The target is a bacterial family 2 glycosyl transferase, possibly a single domain of it: MSAPSISLLLPTRGRPALARRLFRSIAETVSRPDRVEVIVYVDDDDIESHDLDSDDIAVHRIIGPARSMGSYNSACLDRASGGIVVLANDDMIVRTPRWDERLLTVNDEFPDGIYLAYGNDLNKKRGLSTFPVLSRRTCELLVDPYPAQYRGAFIDVHIFDIFQRLSHAGFDRTRYLEDVVFEHMHFRVGKSAPDATYLKRGRFDDDPTFIALAPGRREAARRLIDALQGRRPDQFQRRQYREVVPTNSLLASAYFARQFLFDNELPLRRRLYLWYWFLGRYAAAHGALRHFIRQP

The starting design is an 82-residue minibinder: MSKKTLKKFIKVFKKLLKKFKDMSLSDKIFLRIFFVLMIIFHGSNPESLEKFFETLDDEDFDFDPDEFEDFLDNPGFNFFDN

Co-folded model of the target and the binder:
């Protein structure tokens, strides 16, 4: 049996019914079941998820210690054998028949393997690469496509940011697949009930991390551009970055402006949107605007 | 963005400033910046903006909790831009 073409990376905890729902949706829509594998990471103490399997598609389980979301996905990637890598979540449902053929077609569009593809999540659609699809070659060029510094969030935004930098530099390497529906059953938009995983996450824990890793995203984009232009990328250097957000709201707004508005490797509209987004998240976490947001 | 839409934003912003009289100067300036950016990113989508303004004009002044919460978790670059 040949190696699968597509690996879906699935860290999951305490939601085996959702993971099995995802497996069923993959099996019901894939044109060739032997093209796909799911790499599942489950925590040592999550006994109810230890027997996750499928009769219809290959499922490979990693049972290990709790770790950050980036570290979970990196562990899944290390186990994966497919040339196309999908960052999945247990609240994802695959709706589009023969989606695997569509991913293969996009992969064939880029013989050098340098691209980001993403489907239609029926929520943010084109606006966010919710379940990003990378080639194995792109993962290798990035070296650290799923940074362990991200505890729970931002990995999709991190990857999207890198490819927006490619687009800004003139390299059209992002493909939104409107016809490929990877539905995001997120509880905040009424598609599912909240569960313990969502309720226990530090909702804003990764905000300083995203800011701190901006040099890393610039370096990652440069590595991809070098490869596109036939140059050897510089040796990857994993660095520790630290950022502290000011506690005064005016100083925080100025701090976010400094971090985002002067990032000339992104288009101005994206810089302004990141500034707006971080102001909103800061307001939700702190001070005066907390009263505008009804908590579940 | 229409003049009608801008007047709605300004009316709501004035209500916010009155409701939160005890805010520090820093918080008030932060809110002005945030509101300007909100207008920039939401003012070009009439359907989403109209729904947003109906929420803001209510005596129970709150953002549309589902849309705003979704924005906070899922930063759609083209969410209100057409």
């Amino acid at each position: 049996m040949s190696a699968p073409s597509i690996s879906l990376l699935l860290p999951t905890r305490g939601r085996p019914a959702l993971a099995r729902r995802l497996f069923r949706s993959i099996a019901e829509t894939v044109s060739r079941p032997d093209r796909v594998e799911v790499i599942v990471y489950v925590d040592d103490d999550d006994i109810e998820s230890h027997d996750l399997d499928s009769d219809d598609i290959a499922v490979h389980r990693i049972i290990g210690p709790a770790r950050s979301m980036g570290s979970y996905n990196s562990a899944c990637l290390d186990r994966a054998s497919g040339g196309i890598v999908v960052l999945a979540n247990d609240d994802m449902i695959v709706r589009t028949p023969r989606w695997d053929e569509r991913l293969l077609t996009v992969n064939d569009e880029f013989p050098d393997g340098i691209y980001l593809a993403y489907g239609n999540d029926l929520n943010k659609k084109r606006g966010l690469s919710t379940f990003p699809v990378l080639s194995r070659r792109t993962c290798e060029l990035l070296v650290d496509p799923y940074p362990a510094q991200y505890r729970g969030a931002f990995i999709d935004v991190h990857i999207f940011d890198i490819f927006q930098r490619l687009s800004h530099a003139g390299f059209d390497r992002t493909r939104y697949l409107e016809d490929v529906v990877f539905e995001h059953m997120h509880f905040r938009v009424g598609k599912s009930a909240p569960d313990a995983t969502y309720l226990k996450r530090g909702r804003f824990d990764d905000d300083p991390t995203f800011i701190a890793l901006a040099p890393g995203r610039r370096e990652a984009a440069r590595r991809l551009i070098d490869a596109l232009q036939g140059r050897r990328p510089d040796q990857f250097q994993r660095r520790q970055y630290r950022e502290v957000v000011p506690t005064n709201s005016l100083l925080a707004s100025a701090y976010f402006a400094r971090q985002f508005l002067f990032d000339n490797e992104l288009p101005l509209r994206r810089r302004l949107y990141l500034w707006y987004w971080f102001l909103g998240r800061y307001a939700a976490a702190h001070g005066a605007l907390r009263h505008f947001i009804r908590q579940p | 963005m229409s003049k009608k839409t801008l007047k709605k934003f300004i009316k709501v912003f004035k209500k916010l400033l009155k409701k939160f009289k005890d805010m520090s100067l820093s918080d008030k300036i932060f809110l002005r910046i945030f509101f300007v950016l909100m207008i920039i990113f939401h003012g070009s989508n009439p359907e989403s903006l109209e729904k947003f303004f109906e929420t803001l004009d209510d005596e129970d002044f709150d953002f549309d909790p589902d849309e705003f919460e979704d924005f906070l978790d899922n930063p759609g670059f083209n969410f209100f831009d057409n």

All structures and binding effects described here are predicted, and none has been measured.

The first step is L72M, in the binder's fourth helix. L72 rests against target R203, G280 and R281 and makes backbone hydrogen bonds to W277 and R281. For the L72M variant, the predicted strength of binding persists. The pose shifts, and methionine lies against target Y276, W277 and G280. Binder D66 gains a salt bridge to target R203 while binder D70 loses one to target K124, so gains and losses may cancel. The starting design remains the template, the best design so far and the basis for the next swap.

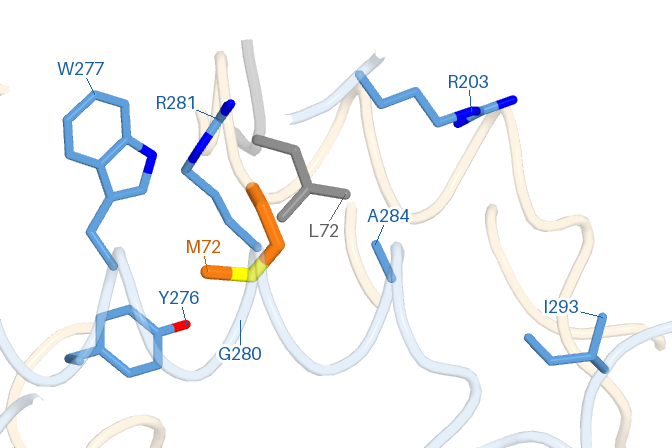
L72M is shown with the old side chain in gray, the new one in orange, and target residues including Y276, W277 and G280 in blue. These views use one predicted model apiece and draw its polar contacts as dashes; the text goes by what most predictions agree on, which may be fewer bonds.

The next step is F34Y/F68Y. Binder F34, in the second helix, sits among target Y276, L279, G280 and L289, and F68, in the fourth, touches target I293. What F34Y/F68Y is predicted to do to binding is weaken it. Y34 keeps the same neighbors, but Y68 has no stable contact, and binder L72 loses target R203. A hydroxyl may be costly in these largely nonpolar surroundings, though neither swap can be blamed separately. Both are dropped.

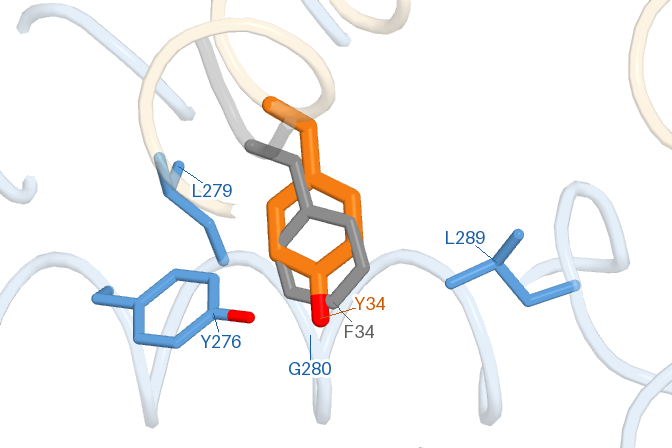
F34Y is shown among target Y276, L279, G280 and L289.

G76I/F77W alters the binder's C-terminal loop. G76 makes a backbone hydrogen bond to target Y273, while F77 pairs backbones with target G127 and also touches R270 and Y273. Relative to the template, G76I/F77W seems in the model to leave complex formation unaffected. Neither new residue settles on the target, and in the shifted pose binder D64 gains a salt bridge to target R294. The loop's original contacts may therefore be replaceable. The template stays.

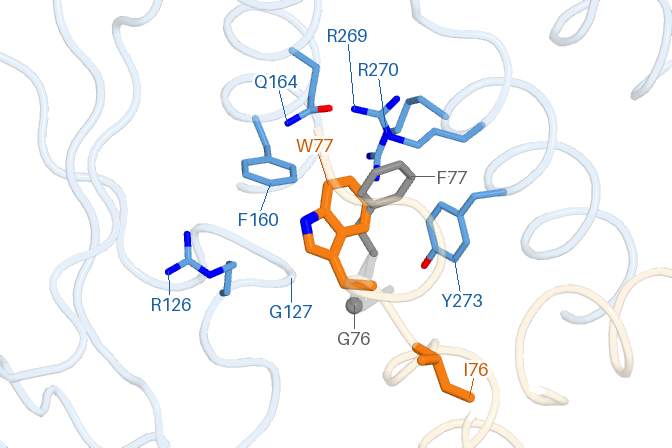
G76I/F77W is shown with target residues including G127, R270 and Y273.

D27Y/G76V combines a swap in the second helix with one in that loop. Binder D27 hydrogen bonds to target S249 through both side chain and backbone and touches A288, and binder G76 bonds to target Y273. With D27Y/G76V, the binder's modelled hold on the target loosens. The pose is different: Y27 still meets target S249 and A288, but without hydrogen bonds, and V76 has no lasting partner. Losing the polar anchor at S249 is a plausible cause, although the pair does not isolate it. Neither swap is kept.

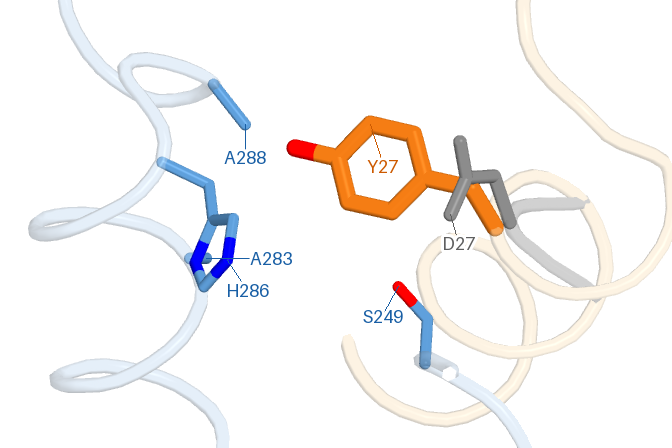
D27Y is shown beside target S249, A283, H286 and A288.

In F30W/P75I, the second helix gives up a phenylalanine nestled among target S249, S253, L279, Y282 and A283, and the C-terminal loop a proline touching target L128, V157 and W277. F30W/P75I is predicted to weaken binding. The binder adopts another pose, in which W30 retains only target S249, L279 and A283, and I75 makes no consistent contact. Tryptophan may be too bulky for this site, or the loop may miss proline's rigidity. The pair is set aside.

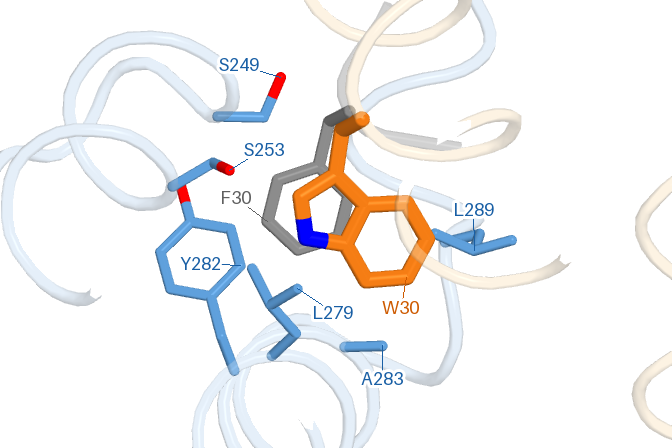
F30W is shown with target residues including S249, S253, L279, Y282 and A283.

F41Q/L72F replaces binder F41, which lies in the second helix against target L272, Y273 and Y276, along with the leucine beside target R203, G280 and R281. For this variant, the computed strength of binding holds about level. In a shifted pose, Q41 still reaches target Y273 and Y276, while F72 meets Y276, G280 and R281 and keeps its backbone hydrogen bonds. Together with L72M, this suggests that position 72 accepts various large nonpolar side chains, though the paired swaps could offset each other. The template is unchanged.

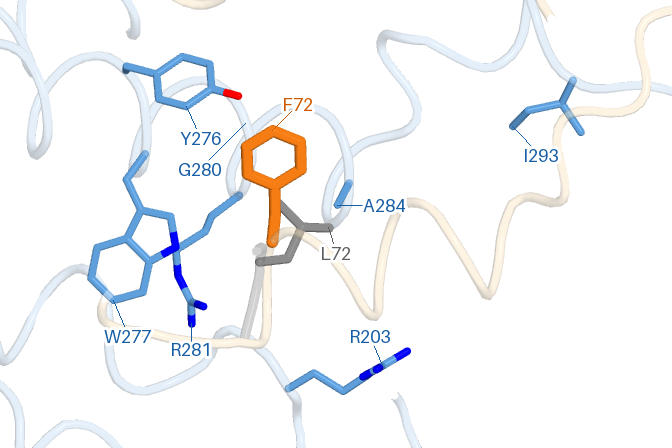
L72F is shown with target residues including Y276, W277, G280 and R281.

D81N removes a charge near the binder's C-terminus, where D81 only grazes target R269. What D81N does to predicted binding is leave it as is. N81 finds no regular partner, and elsewhere binder S26 slips off target L250. Position 81 is probably too peripheral for its charge to matter, and the swap is not retained.

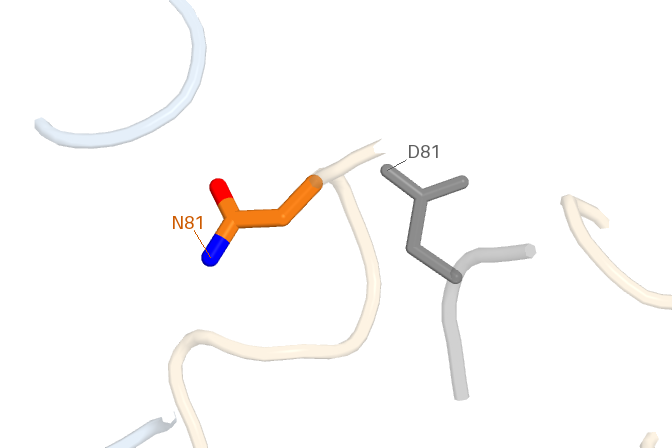
D81N is shown with the old binder laid onto the new pose and no target residue near enough to draw.

E69K/D73G replaces two acids in the fourth helix. Binder E69 forms a salt bridge with target R203, and D73 with target R188 and R203. Compared with the template, the pair is expected to leave complex formation about the same. Neither new residue engages the target, and the pose is different. These salt bridges may contribute little net stability, as is common for charges near solvent, or the new pose may compensate. Neither swap goes forward.

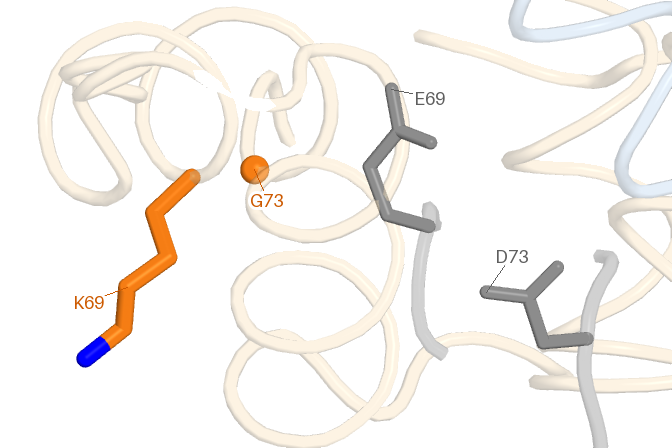
E69K/D73G is shown with the old binder overlaid on the new pose and no target residue within drawing range.

L16M/D81I changes a first-helix leucine that touches target F292, plus the tail aspartate that brushes target R269. With L16M/D81I, the binder's predicted hold on the target is essentially unchanged. Neither replacement keeps a firm contact, but binder F63 now reaches target L289 and binder L72 reaches target A284. The L16 contact appears dispensable, perhaps because other binder residues also cover F292. The template stands.

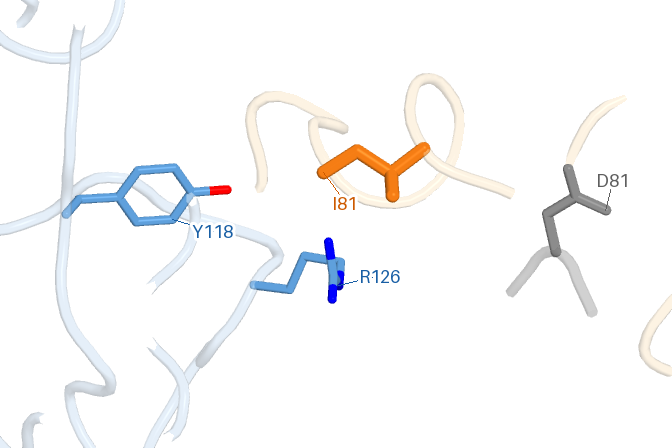
D81I is shown near target Y118 and R126, with the old binder laid onto the new pose.

S26A/F34D falls within the second helix. Binder S26 hydrogen bonds to target N248 and S249 and touches L250, while F34 fills the space among target Y276, L279, G280 and L289. S26A/F34D is predicted to weaken binding greatly. The binder cannot be placed reliably, so no new contacts can be described. Burying a charge in place of an aromatic ring is a likely cause, but this step alone cannot separate that from the loss of serine. Both swaps are discarded.

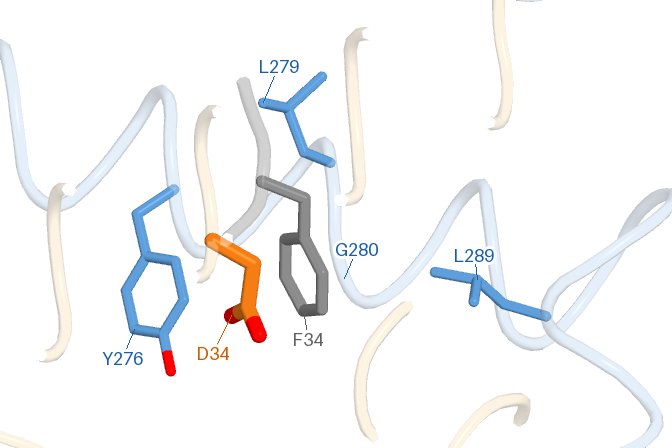
F34D is shown among target Y276, L279, G280 and L289, with the double variant laid onto the template's pose.

F34D on its own replaces the same ring beside target Y276, L279, G280 and L289 and leaves binder S26 intact. For the F34D variant, the predicted strength of binding shrinks sharply. Again no trustworthy pose emerges, so this swap suffices for a large loss, and the effect of S26A remains unknown. Aspartate presumably leaves the nonpolar site underfilled and sheds water without finding a countercharge. The template keeps F34.

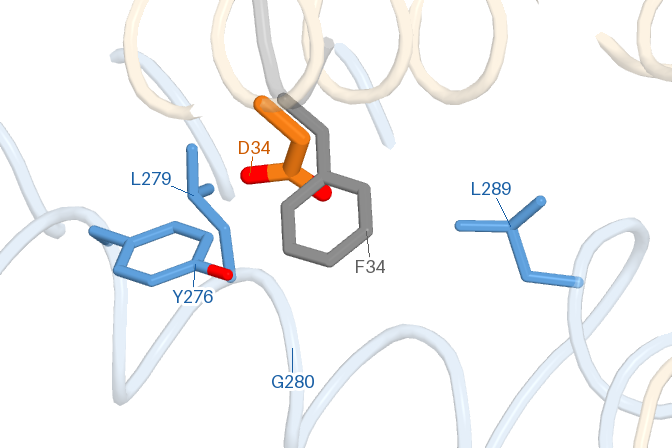
F34D alone is shown among target Y276, L279, G280 and L289, with the variant laid onto the template's pose.

I33A shortens the neighboring binder residue, which leans on target W275. What I33A does to modelled binding is weaken it severely. Alanine makes no persistent contact, and farther away binder L72 loses target R203 and binder F77 stops resting on target G127. Because alanine generally suits helices, lost nonpolar bulk against the tryptophan is a likelier reason than a disrupted helix. I33 stays.

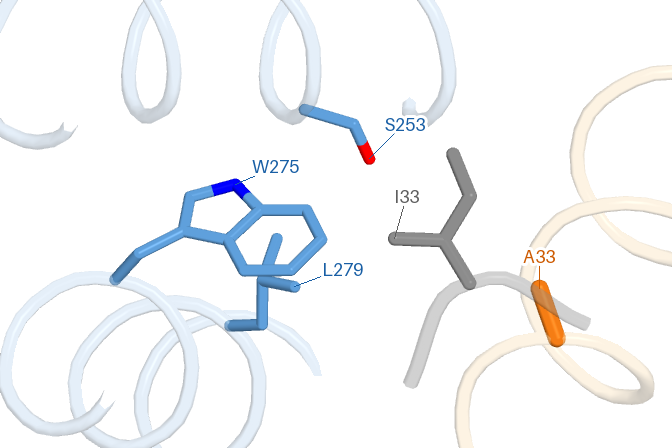
I33A is shown beside target S253, W275 and L279.

F41L returns to the second-helix ring that contacts target L272, Y273 and Y276. Relative to the template, F41L seems to leave predicted complex formation unaffected. Leucine reaches the same target residues, although binder F77 no longer lies against target G127. As the variant containing glutamine also suggests, position 41 appears not to need an aromatic ring. The swap is not adopted.

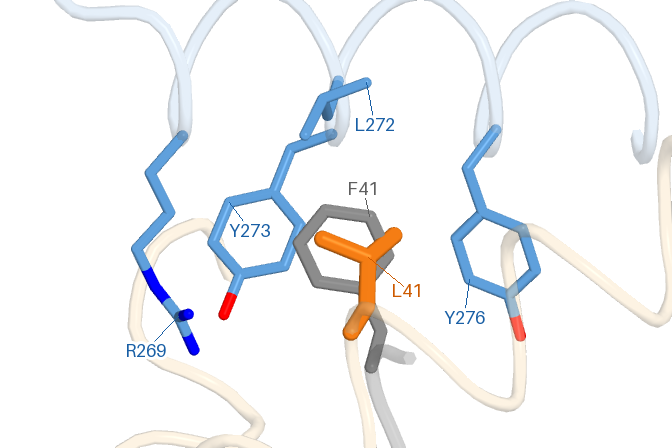
F41L is shown with target R269, L272, Y273 and Y276.

P65Q sits early in the binder's fourth helix, where the proline has no stable contact with the target. With P65Q, the binder's predicted hold on the target tightens. Glutamine lies against target I293 and R294 and hydrogen bonds to the R294 backbone. Its length and amide group probably give an idle position a useful attachment, outweighing the contacts lost between binder S26 and target L250 and between binder F77 and target R270. The P65Q variant becomes the template.

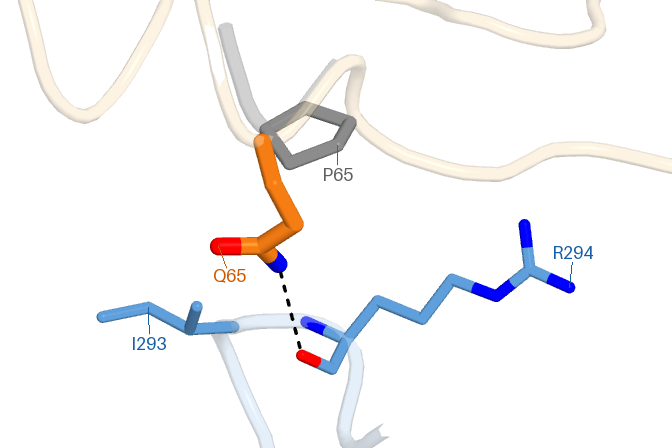
P65Q is shown next to target I293 and R294.

D62K reverses a charge in the loop before the fourth helix. Binder D62 forms a salt bridge with target R294 in the starting design, but has no dependable contact in the current template. D62K has no appreciable effect on computed binding. Lysine is likewise unengaged, which suggests that an acid is not required here. The template continues with P65Q alone.

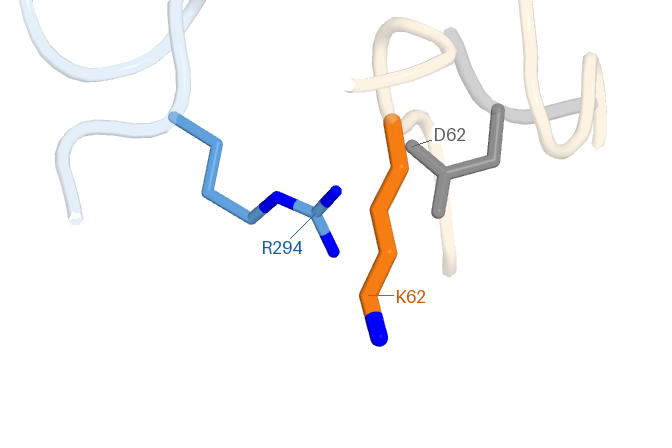
D62K is shown near target R294.

E69L/F79A changes the fourth helix and the C-terminal loop. In the template, binder E69 touches target R188 and forms a salt bridge with R203, and binder F79 rests on target Y273. For the E69L/F79A variant, the predicted strength of binding grows. L69 lies against target R188, R203 and F204, and A79 still touches Y273. The pose shifts, adding a backbone hydrogen bond between binder F63 and target R294, while binder D70 loses its bonds to target N123 and K124. Leucine may suit F204 and the aliphatic stems of the arginines better than glutamate or the lysine tried earlier, but the gain cannot be assigned to either swap alone. Both join the template.

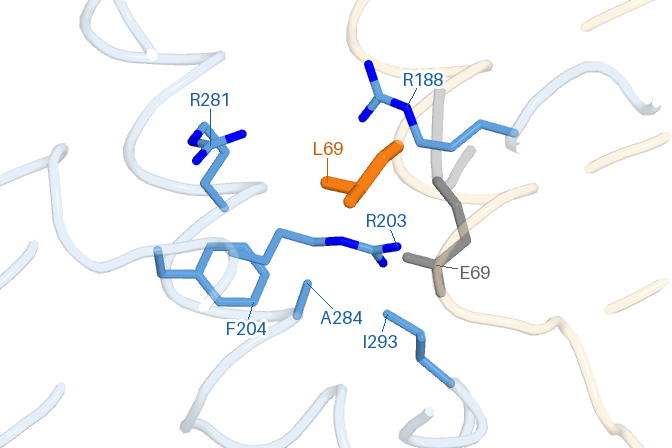
E69L is shown with target residues including R188, R203 and F204.

G76S adds a small polar side chain to the C-terminal loop, where binder G76 now has no regular target partner. Relative to the template, G76S is predicted to leave complex formation much as it is. Serine finds no partner either, and binder L31 loses its contact with target A288. The position probably lies outside the working interface in this pose, and the swap is not kept.

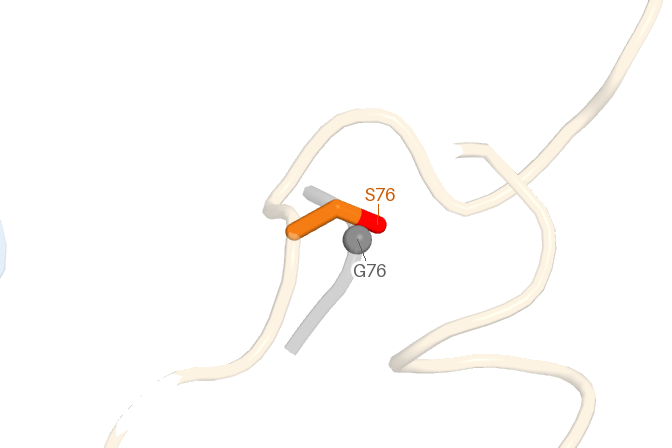
G76S is shown with no target residue close enough to draw.

The best design overall carries P65Q/E69L/F79A. It is predicted to bind far better than the starting design, and its interface is modelled with confidence.

Its sequence is: MSKKTLKKFIKVFKKLLKKFKDMSLSDKIFLRIFFVLMIIFHGSNPESLEKFFETLDDEDFDFDQDEFLDFLDNPGFNAFDN

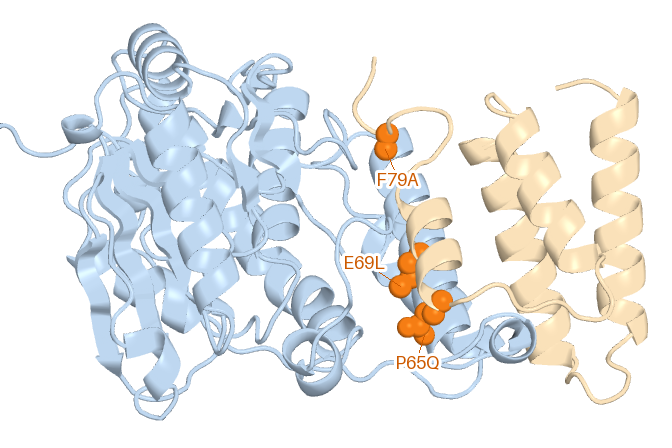
The whole final complex is shown with the target in pale blue, the binder in pale orange and the side chains of P65Q/E69L/F79A as orange spheres.

The predictions favor a binder that lays a nonpolar helical face along the target stretch from L272 to L289. Binder F30, I33, F34 and L37 form the middle of that face. The firmest evidence is for a bulky hydrophobic side chain at position 33, against target W275, and for phenylalanine at 34, among target Y276, L279, G280 and L289. Paired swaps give weaker support for keeping binder F30, F68 and a hydrogen-bonding D27 beside target S249.

The predicted gains center on the fourth helix. Glutamine is favored at binder position 65, where in the final design it hydrogen bonds to target R203, A284, R294 and Q295. Leucine at 69, tested only together with alanine at 79, offers a nonpolar surface to target R188, R203 and F204. Binder positions 41 and 72 appear to accept several medium or large uncharged side chains, and positions 16, 62 and 81 show little preference among those tried.

Above all, the predictions argue against an acid at binder position 34 and against trimming position 33. More tentatively, they disfavor tyrosines at 34 and 68 together, and larger aromatic side chains at 27 or 30. Salt bridges to the target's arginines and lysine appear more negotiable than the nonpolar core, since several disappear with no predicted loss of binding.